# Recognition around a Strand Glutamine: a Nanobody against a Transposase Family Protein

A single glutamine, set on a strand among prolines and cysteines, is the most sought-after residue of this site. It belongs to a bacterial transposase family protein, and the binder is a nanobody that reaches it from several directions at once. Structures and binding effects alike are computed; no experiment stands behind them.

Target sequence: MTQQELFAAALGLVAPWKVVRIEFSAAEKRLDIHLDFDRGSLFPCPNCQALGKAYDTTDDCWRHLNFFQHAAFLHARVPRCDCQSCHTIRKVAVPWARPGSGFYPFV

Starting nanobody sequence: EVQLQASGGGLVQAGGSLRLSCAASRSISNYPSQGWYRQAPGKQRELVASINNADDTYYPDSVKGRFAISRDNAENTVYLQMNSLKPEDTAVYYCNTLTYNGEKFWGQGTQVTVSS

A model of the two together, with the target as the first chain:
Amino acid sequence: MTQQELFAAALGLVAPWKVVRIEFSAAEKRLDIHLDFDRGSLFPCPNCQALGKAYDTTDDCWRHLNFFQHAAFLHARVPRCDCQSCHTIRKVAVPWARPGSGFYPFV
Amino acid sequence: EVQLQASGGGLVQAGGSLRLSCAASRSISNYPSQGWYRQAPGKQRELVASINNADDTYYPDSVKGRFAISRDNAENTVYLQMNSLKPEDTAVYYCNTLTYNGEKFWGQGTQVTVSS
């Protein structure tokens, strides 16, 4: 089992999401996990549930629960989808964070 | 995988109300959204309500203001409150949950019949 496979399993990732890079610093007490999605992926609109292609992406970072004594950060390019049924551009839902509940603030 | 069980359908007179329930076999809070769809004979299945994991709701114009979706994450249950029912609301109603990869898990349908 690779490090990437281990962290993908621990995060409960499903296709199209995967771990693509892990940066661990014992000196800085920091773990950075980089997530990405498979090329050509379709994403469901969370409102109308229709599948669509990415319109664009934005880079986001989340503070996750600590990995032992290390501060853990998740990084991803998060697609926005232009939903033809809802007539809105919305970020897709990600498996590792909930709006307002599963995202821990930096302090 | 999650198993879904829809219930609460029946016969009701126009102007009446029904509340549908959709019980999940496990937590649904980890999924992007849940939805209610309906299918009348000879028609395609259509979305009538959805609720996402940010608690935003969506309704098509045909039911907006009359239908309300809600979710109880502690009970793993999604509800559809249907008010001011019309004969054109007669259909088999289905609940689902959407996965992050775009798959949908469907419950079995429950018949709603609105008489004039």
């Amino acid at each position: 089992m690779t490090q990437q496979e281990l962290f993908a399993a621990a995060l409960g990732l499903v296709a199209p999401w995967k771990v693509v890079r892990i940066e661990f610093s014992a000196a800085e007490k920091r773990l950075d996990i980089h997530l990405d999605f498979d090329r050509g992926s379709l994403f469901p609109c969370p409102n109308c549930q229709a599948l669509g292609k990415a319109y664009d992406t934005t880079d986001d970072c989340w503070r996750h629960l600590n990995f032992f004594q290390h501060a853990a950060f998740l990084h991803a390019r998060v697609p926005r989808c232009d939903c033809q049924s809802c007539h809105t551009i919305r970020k897709v839902a990600v498996p590792w964070a909930r709006p307002g509940s599963g995202f821990y603030p930096f302090v | 995988e999650v198993q879904l069980q829809a219930s609460g359908g029946g016969l009701v007179q126009a102007g009446g109300s029904l509340r549908l329930s959709c019980a999940a076999s496990r937590s649904i809070s980890n999924y992007p959204s849940q939805g209610w769809y309906r299918q009348a004979p000879g028609k395609q299945r259509e979305l009538v309500a959805s609720i996402n994991n940010a608690d935003d709701t969506y309704y098509p114009d045909s039911v907006k203001g009359r239908f309300a979706i809600s979710r109880d994450n502690a009970e793993n249950t999604v509800y559809l409150q249907m008010n001011s029912l019309k004969p054109e609301d007669t259909a088999v109603y289905y609940c689902n949950t959407l996965t992050y990869n775009g798959e949908k898990f469907w419950g079995q349908g429950t018949q709603v019949t609105v008489s004039s």

Numbering is sequential along each chain, not an antibody scheme. The glutamine is the target's Gln49. In the starting model, binder residues Ser33 (CDR1), Tyr37 (framework) and Asn96 (CDR3) hydrogen-bond to it, while Leu98 and Lys104 of CDR3 lie against it. Around it, Tyr100 of CDR3 covers the target's Ala93, Val94 and Pro95, CDR2 reaches Pro46, Asn47 and Pro99, and the target's Arg90 and Arg98 add positive charge.

## Asparagine 52 to leucine, asparagine 101 to serine

After asparagine 52 to leucine and asparagine 101 to serine, the binder is predicted to bind more loosely, and the starting design stays the best so far. In CDR2, Asn52 rests on the target's Pro46 and hydrogen-bonds to Asn47; Leu52 keeps only the proline. In CDR3, residue 101 makes slight contact either way. Asp56 gains a salt bridge with the target's Arg90, but Ser29, Pro32 and Ala54 lose their contacts. A nonpolar leucine cannot replace the lost hydrogen bond, which may contribute to the result.

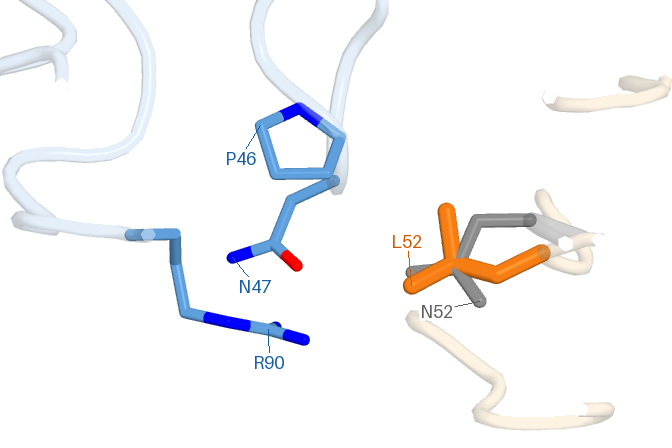
Asparagine 52 to leucine beside target residues Pro46, Asn47 and Arg90, with the old side chain gray, the new one orange and the target's residues blue. Throughout, dashed lines are the polar contacts of just the one model drawn; the text goes by what most predictions agree on, which may be fewer bonds.

## Serine 33 to glycine, asparagine 52 to threonine

Introduced into the best design so far, serine 33 to glycine and asparagine 52 to threonine are predicted to produce no net change in binding, and they are not carried forward. Ser33 in CDR1 hydrogen-bonds to Gln49 and to the backbone of Pro46; Gly33, without a side chain, makes no lasting contact. Thr52 stays against Pro46 but loses the bond to Asn47. Asp56 again pairs with Arg90, and this added charge pairing may offset some of the losses.

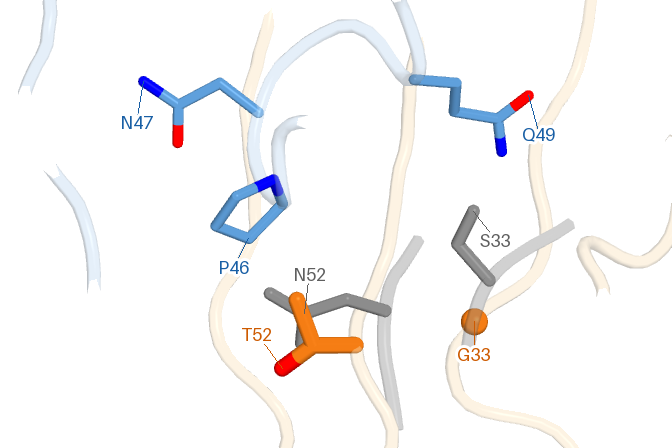
Serine 33 to glycine and asparagine 52 to threonine, near target residues Pro46, Asn47 and Gln49.

## Asparagine 30 to tyrosine, tyrosine 100 to isoleucine

For the variant with asparagine 30 to tyrosine and tyrosine 100 to isoleucine, the predicted affinity change is a loss, and the best design so far is kept. Asn30, in CDR1, touches and hydrogen-bonds to the target's Arg98. Tyr100 covers Ala93, Val94 and Pro95 and also bonds to Arg98. The variant's model is too uncertain to show what replaces these contacts. Isoleucine has neither an aromatic ring nor a hydroxyl, a plausible handicap at position 100, though the two mutations are not separated.

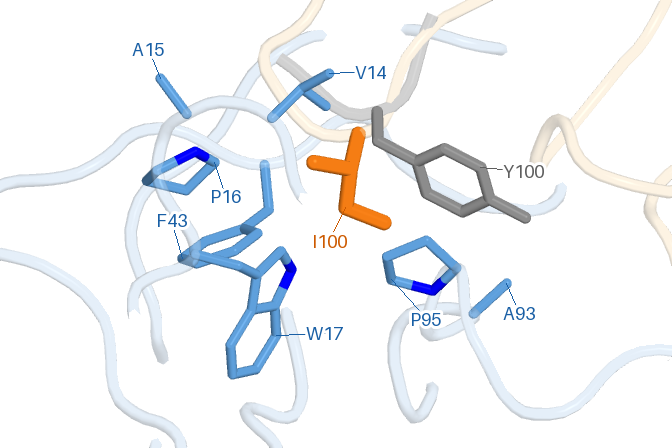
Tyrosine 100 to isoleucine, with target residues Val14, Ala15, Pro16, Trp17, Phe43, Ala93 and Pro95.

## Glycine 35 to asparagine, asparagine 96 to valine

With glycine 35 to asparagine and asparagine 96 to valine, the association with the target seems, by prediction, to deteriorate severely; neither mutation is kept. Gly35, at the end of CDR1, only grazes Gln49, whereas Asn96 in CDR3 hydrogen-bonds to it. No reliable arrangement emerges for the variant, so its new contacts cannot be read. Valine's side chain cannot form that hydrogen bond, which may be part of the cost; the bulk added at position 35 is a second candidate.

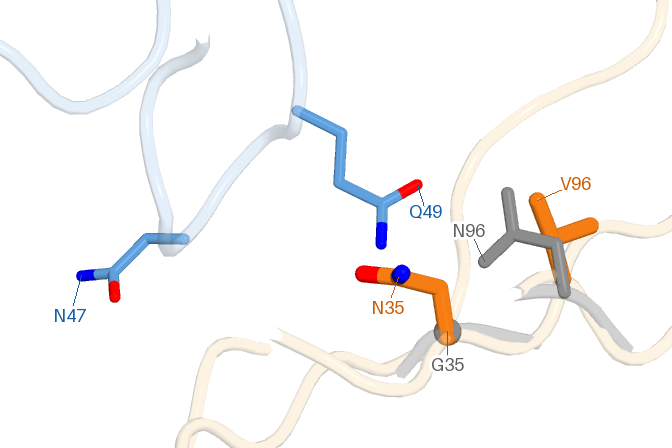
Glycine 35 to asparagine and asparagine 96 to valine, the variant laid onto the earlier design's pose, with target residues Asn47 and Gln49.

## Aspartate 56 to asparagine, lysine 104 to proline

Carrying aspartate 56 to asparagine and lysine 104 to proline, the binder is expected to attach to the target with equal firmness, and the best design so far stands. Asp56 in CDR2 has only a glancing contact with Arg90, and Asn56 has none that lasts. Lys104, late in CDR3, lies along Gln49; Pro104 does not. Elsewhere Tyr58 reaches Cys48, while Asn30, Pro32 and Asn52 lose contacts. Why the balance comes out level is not clear from these changes.

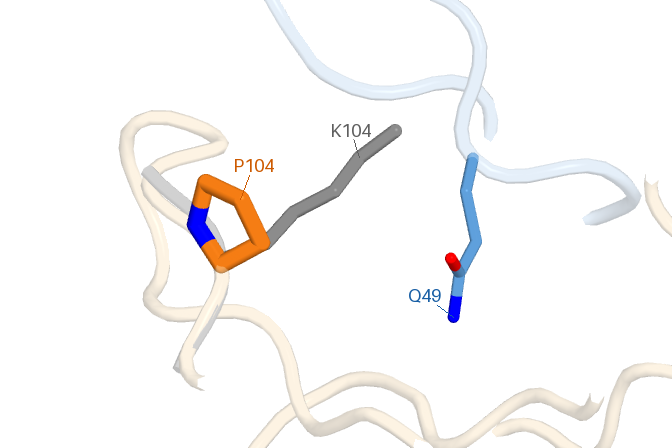
Lysine 104 to proline beside target residue Gln49.

## Asparagine 52 to serine, leucine 98 to arginine

After asparagine 52 to serine and leucine 98 to arginine, the binder is predicted to bind far more loosely, and the mutations are dropped. Asn52 contacts Pro46 and Asn47. Leu98, in CDR3, sits against the target's Pro44 and Gln49. The variant has no dependable modelled placement. A long, charged arginine is a poor substitute for nonpolar leucine beside a proline, a likely but unisolated source of the loss.

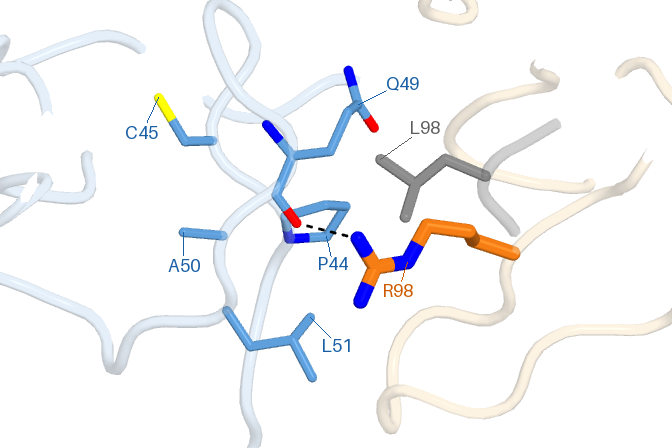
Leucine 98 to arginine, with target residues Pro44, Cys45, Gln49, Ala50 and Leu51.

## Proline 32 to tyrosine, alanine 54 to aspartate

Introduced into the best design so far, proline 32 to tyrosine and alanine 54 to aspartate are predicted to produce a gain in binding, and both are carried forward. In CDR1, Pro32 touches only Ala93. Tyr32 spreads over Pro44, Pro46 and Ala93 and hydrogen-bonds to the backbone of Pro44. In CDR2, Asp54 gives up alanine's contact with Pro99. Asp56 now pairs with Arg90 and Tyr58 reaches Cys48, although Ser29 and Asn52 lose contacts. Tyrosine's larger aromatic surface probably helps, but aspartate 54 is not tested apart from it.

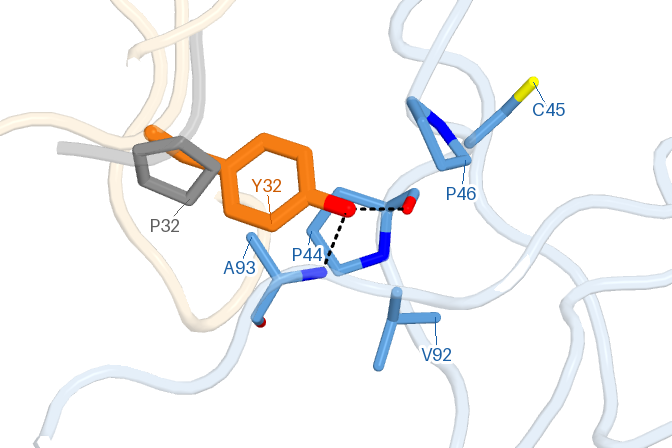
Proline 32 to tyrosine, with target residues Pro44, Cys45, Pro46, Val92 and Ala93.

## Tyrosine 31 to phenylalanine, tyrosine 32 to alanine, glutamine 34 to threonine, asparagine 101 to phenylalanine

For the variant with tyrosine 31 to phenylalanine, tyrosine 32 to alanine, glutamine 34 to threonine and asparagine 101 to phenylalanine, the predicted affinity change is a large loss, and the best design so far is retained. Residue 31 has no lasting contact before or after, and residue 34 stays at the edge of Gln49. Ala32 keeps only faint contact with Pro46 and Ala93. In CDR3, Phe101 gains contact with the target's Gly12, Val14 and Pro95. Alanine is too small to supply tyrosine's ring and hydrogen bond, which plausibly outweighs that gain.

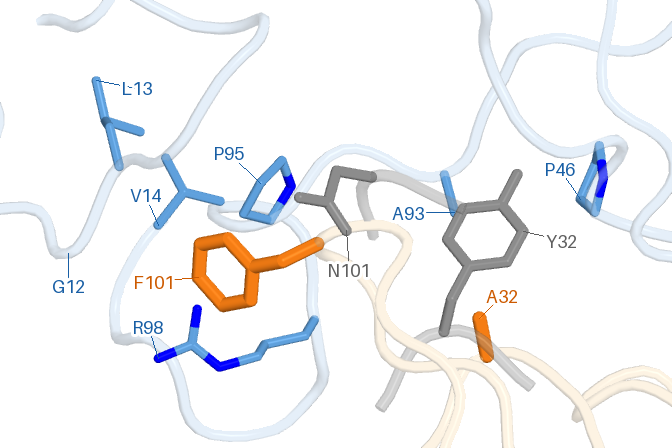
Tyrosine 32 to alanine and asparagine 101 to phenylalanine, with target residues Gly12, Leu13, Val14, Pro46, Ala93, Pro95 and Arg98.

## Serine 33 to threonine, aspartate 56 to asparagine, tyrosine 58 to glutamine, tyrosine 100 to tryptophan

With serine 33 to threonine, aspartate 56 to asparagine, tyrosine 58 to glutamine and tyrosine 100 to tryptophan, the association seems, by prediction, to deteriorate severely, and nothing is kept. Before the change, Ser33 bonds to Gln49, Asp56 pairs with Arg90, Tyr58 covers Asn47, Cys48 and Cys86, and Tyr100 covers Ala93 through Pro95 and Arg98. The new arrangement cannot be modelled with confidence. Neutral asparagine cannot form aspartate's salt bridge, one possible cost among four mutations.

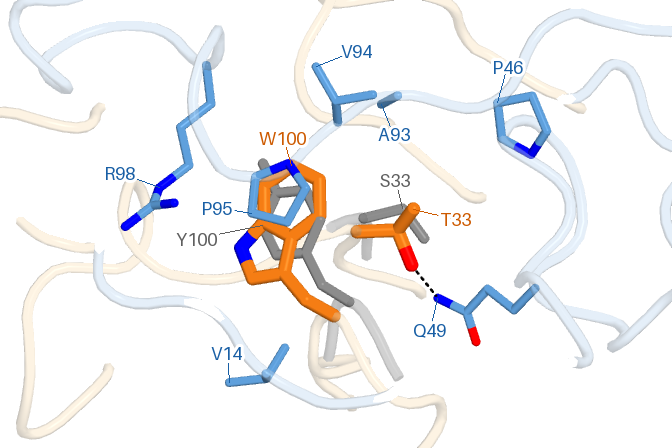
Serine 33 to threonine and tyrosine 100 to tryptophan, with target residues Val14, Pro46, Gln49, Ala93, Val94, Pro95 and Arg98.

## Serine 50 to threonine, asparagine 52 to aspartate, asparagine 96 to aspartate, tyrosine 100 to asparagine

Carrying serine 50 to threonine, asparagine 52 to aspartate, asparagine 96 to aspartate and tyrosine 100 to asparagine, the binder is expected to attach far less firmly, so the best design so far is unchanged. Ser50, in CDR2, hydrogen-bonds to the backbone of Asn47; Asn52 now makes only marginal contact with Pro46. In CDR3, Asn96 bonds to Gln49 and Tyr100 covers the Ala93–Pro95 stretch and Arg98. No trustworthy new placement is available. Small, polar asparagine cannot provide tyrosine's aromatic surface, a probable contributor.

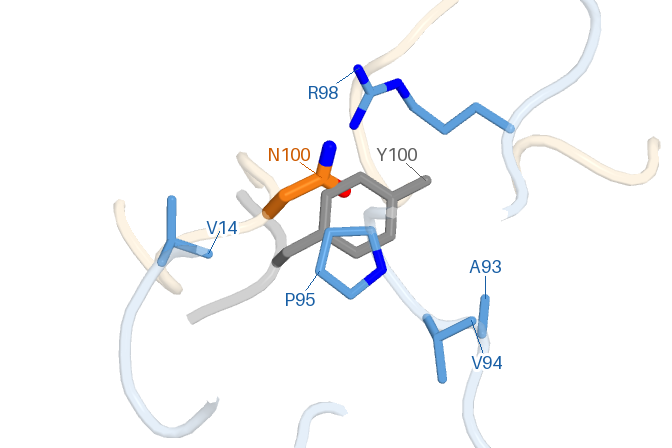
Tyrosine 100 to asparagine, the variant laid onto the earlier design's pose, with target residues Val14, Ala93, Val94, Pro95 and Arg98.

## Asparagine 53 to arginine, asparagine 101 to serine

After asparagine 53 to arginine and asparagine 101 to serine, the binder is predicted to bind more tightly, and both mutations join the best design so far. In CDR2, Asn53 scarcely meets Arg98, whereas Arg53 lies against Arg98 and Pro99. This places two positive charges close together, a potential liability. Asp54 also comes to rest on Pro99. Ser101 remains a light contact near Val14 and Ala15. Arginine's greater length may explain the broader contact, but the share owed to serine 101 is unknown.

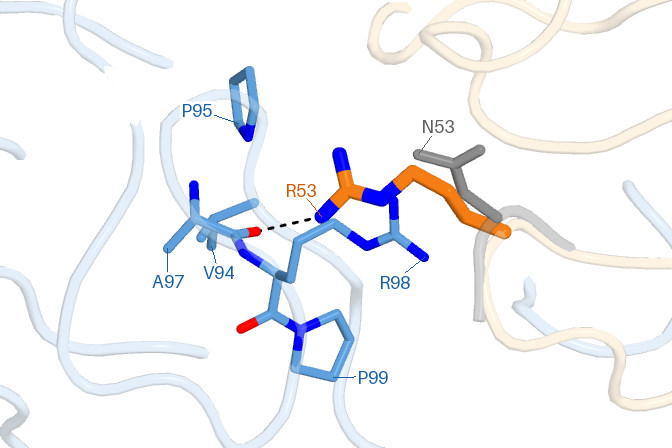
Asparagine 53 to arginine, with target residues Val94, Pro95, Ala97, Arg98 and Pro99.

## Arginine 53 to isoleucine, tyrosine 100 to leucine

Introduced into the best design so far, arginine 53 to isoleucine and tyrosine 100 to leucine are predicted to produce a large loss in binding, and they are discarded. Arg53 gives up Arg98 and Pro99, and Ile53 finds no lasting partner. Tyr100 leaves Ala93, Val94 and Pro95; Leu100 instead meets the target's Phe73 and Phe106, and its backbone hydrogen-bonds to Arg30. The whole binder has shifted. Leucine lacks tyrosine's aromatic ring, which may weaken its hold on the original site.

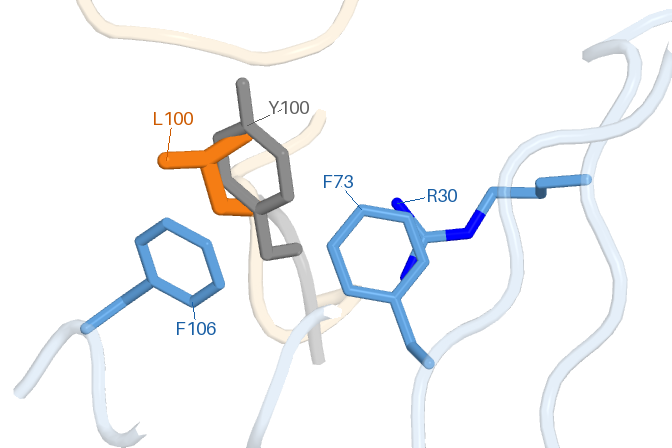
Tyrosine 100 to leucine, the old binder laid onto the new pose, with target residues Arg30, Phe73 and Phe106.

## Tyrosine 100 to phenylalanine, serine 101 to tryptophan

For the variant with tyrosine 100 to phenylalanine and serine 101 to tryptophan, the predicted affinity is at parity, and the best design so far remains. Phe100 covers the same Ala93, Val94 and Pro95 as tyrosine does. Trp101 settles on Val14, where serine makes only light contact. The ring at position 100 appears to matter more than its hydroxyl, although opposing effects from the two mutations could also cancel.

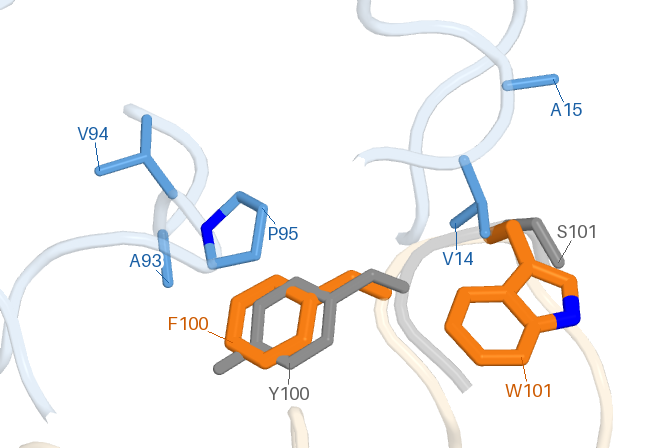
Tyrosine 100 to phenylalanine and serine 101 to tryptophan, with target residues Val14, Ala15, Ala93, Val94 and Pro95.

## Tyrosine 32 to isoleucine, threonine 99 to glutamate

With tyrosine 32 to isoleucine and threonine 99 to glutamate, the association seems, by prediction, to deteriorate, and neither is adopted. Tyr32 covers Pro44 and Ala93 and hydrogen-bonds to the backbone of both. Ile32 still covers them but makes no such bond. In CDR3, residue 99 stays at the margin of Pro44. Isoleucine's nonpolar side chain cannot hydrogen-bond, a likely reason for the loss, though glutamate 99 may share in it.

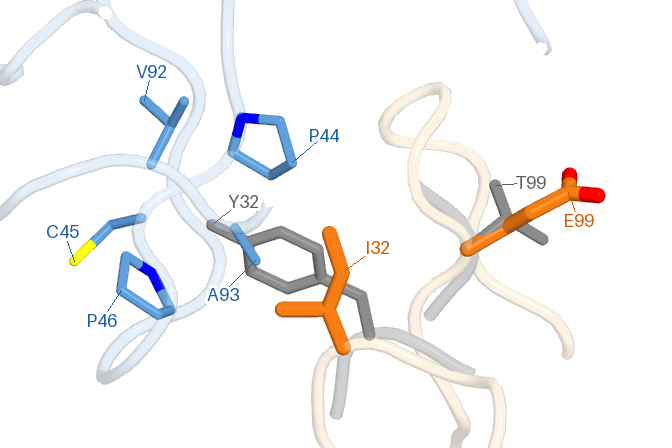
Tyrosine 32 to isoleucine and threonine 99 to glutamate, with target residues Pro44, Cys45, Pro46, Val92 and Ala93.

## Asparagine 52 to lysine, serine 101 to lysine

Carrying asparagine 52 to lysine and serine 101 to lysine, the binder is expected to attach far less firmly, and the best design so far is kept. Asn52 sits at the fringe of Pro46 and Arg90; Lys52 ends up at the fringe of the target's Glu28 and Lys29. Lys101 leaves Val14 and Ala15 for Cys61. The binder has moved to a different pose. Adding positive charge near Arg90 may disfavor the original one.

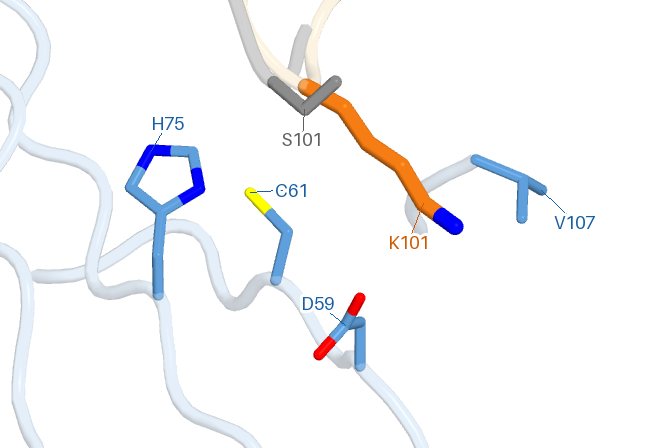
Serine 101 to lysine, the old binder laid onto the new pose, with target residues Asp59, Cys61, His75 and Val107.

## Aspartate 54 to threonine, tyrosine 100 to phenylalanine

After aspartate 54 to threonine and tyrosine 100 to phenylalanine, the binder is predicted to bind as before, and the best design so far does not change. Asp54 rests on Pro99, while Thr54 hardly reaches it. Phe100 again covers Ala93, Val94 and Pro95, and Arg53 gains a hydrogen bond to the backbone of Val94. Preserving the aromatic ring plausibly preserves much of the contact at position 100.

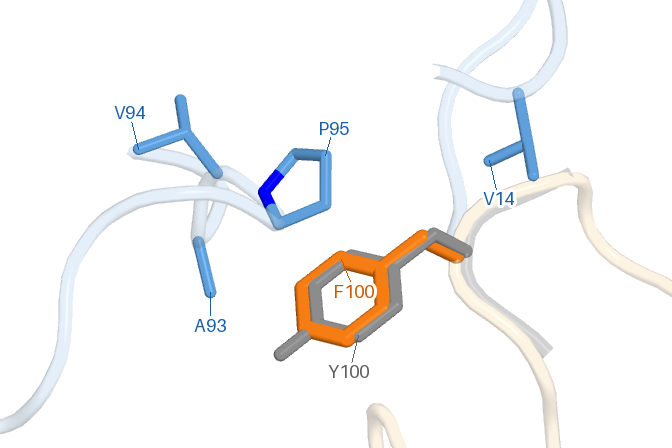
Tyrosine 100 to phenylalanine, with target residues Val14, Ala93, Val94 and Pro95.

## Asparagine 30 to isoleucine, asparagine 52 to leucine, threonine 57 to serine, threonine 99 to aspartate

Introduced into the best design so far, asparagine 30 to isoleucine, asparagine 52 to leucine, threonine 57 to serine and threonine 99 to aspartate are predicted to produce a gain in binding, and all four are carried forward. Leu52 now rests on Pro46, where Asn52 has only slight contact. Residues 30 and 57 have no steady contact before or after, and residue 99 stays peripheral. Arg53 bonds to the backbone of Pro95, and Tyr37 and Lys104 lie against Gln49, while Tyr58 loses Cys86. Leucine's nonpolar side chain suits a proline, and here no bond to Asn47 remains to be lost; still, the gain belongs to the group.

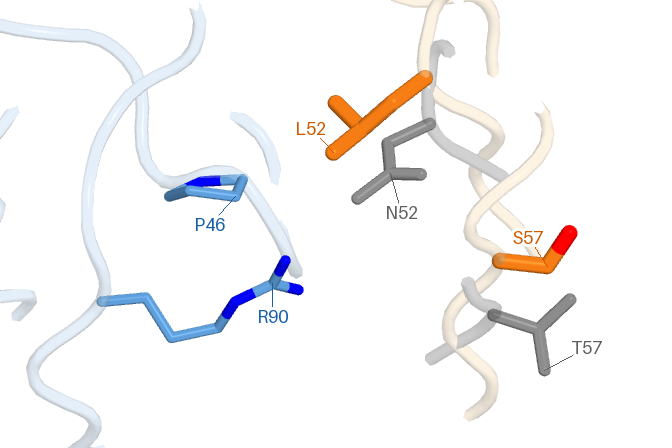
Asparagine 52 to leucine and threonine 57 to serine, with target residues Pro46 and Arg90.

## The best design overall

The design just described is the overall best, with a large predicted improvement over the start. It carries isoleucine 30, tyrosine 32, leucine 52, arginine 53, aspartate 54, serine 57, aspartate 99 and serine 101.

Final nanobody sequence: EVQLQASGGGLVQAGGSLRLSCAASRSISIYYSQGWYRQAPGKQRELVASILRDDDSYYPDSVKGRFAISRDNAENTVYLQMNSLKPEDTAVYYCNTLDYSGEKFWGQGTQVTVSS

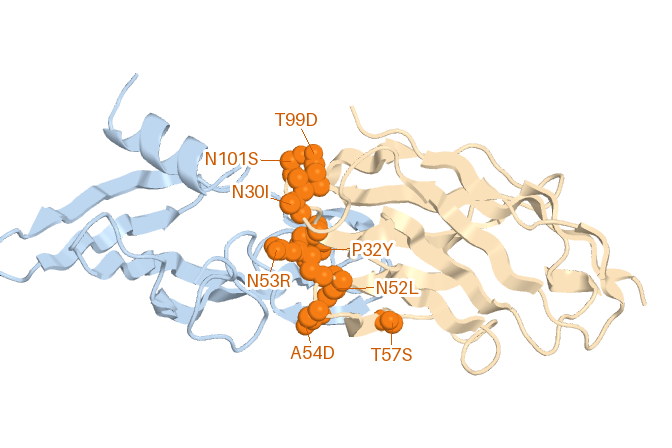
The whole final complex, with the target pale blue, the binder pale orange and the side chains that differ from the start shown as orange spheres.

## What this target wants from a binder

The predictions favor an aromatic residue at binder position 100, over Ala93, Val94 and Pro95. Phenylalanine holds level with tyrosine in two designs, while isoleucine, leucine, asparagine and tryptophan all accompany predicted losses, so a ring seems useful but a larger one is not assured. At position 32, tyrosine is favored for combining a ring with hydrogen bonding to the target's backbone; alanine and isoleucine both accompany predicted losses.

Around Gln49, the predictions favor keeping asparagine 96 and leucine 98, since valine or aspartate at 96 and arginine at 98 appear only in designs predicted to be much weaker. Serine 33 also bonds there, but glycine is tolerated in one pairing. Lysine 104 seems replaceable, at least in the starting design.

In CDR2, the favored choice at position 52 depends on context: leucine accompanies a predicted loss while asparagine still bonds to Asn47, and a predicted gain once that bond is gone. Lysine and aspartate there accompany large predicted losses. Arginine 53 is favored despite its closeness to Arg98, and aspartate 56 offers a sensible charge partner for Arg90, although asparagine 56 costs nothing in one pairing. Position 101 accepts a small serine in the final setting; tryptophan is tolerated, while lysine accompanies a shifted pose.

Most of these lessons come from mutations made together, so they are best read as preferences to test singly. Above all, the predictions advise against giving up the ring at position 100, putting arginine in place of leucine 98, or adding lysine near Arg90.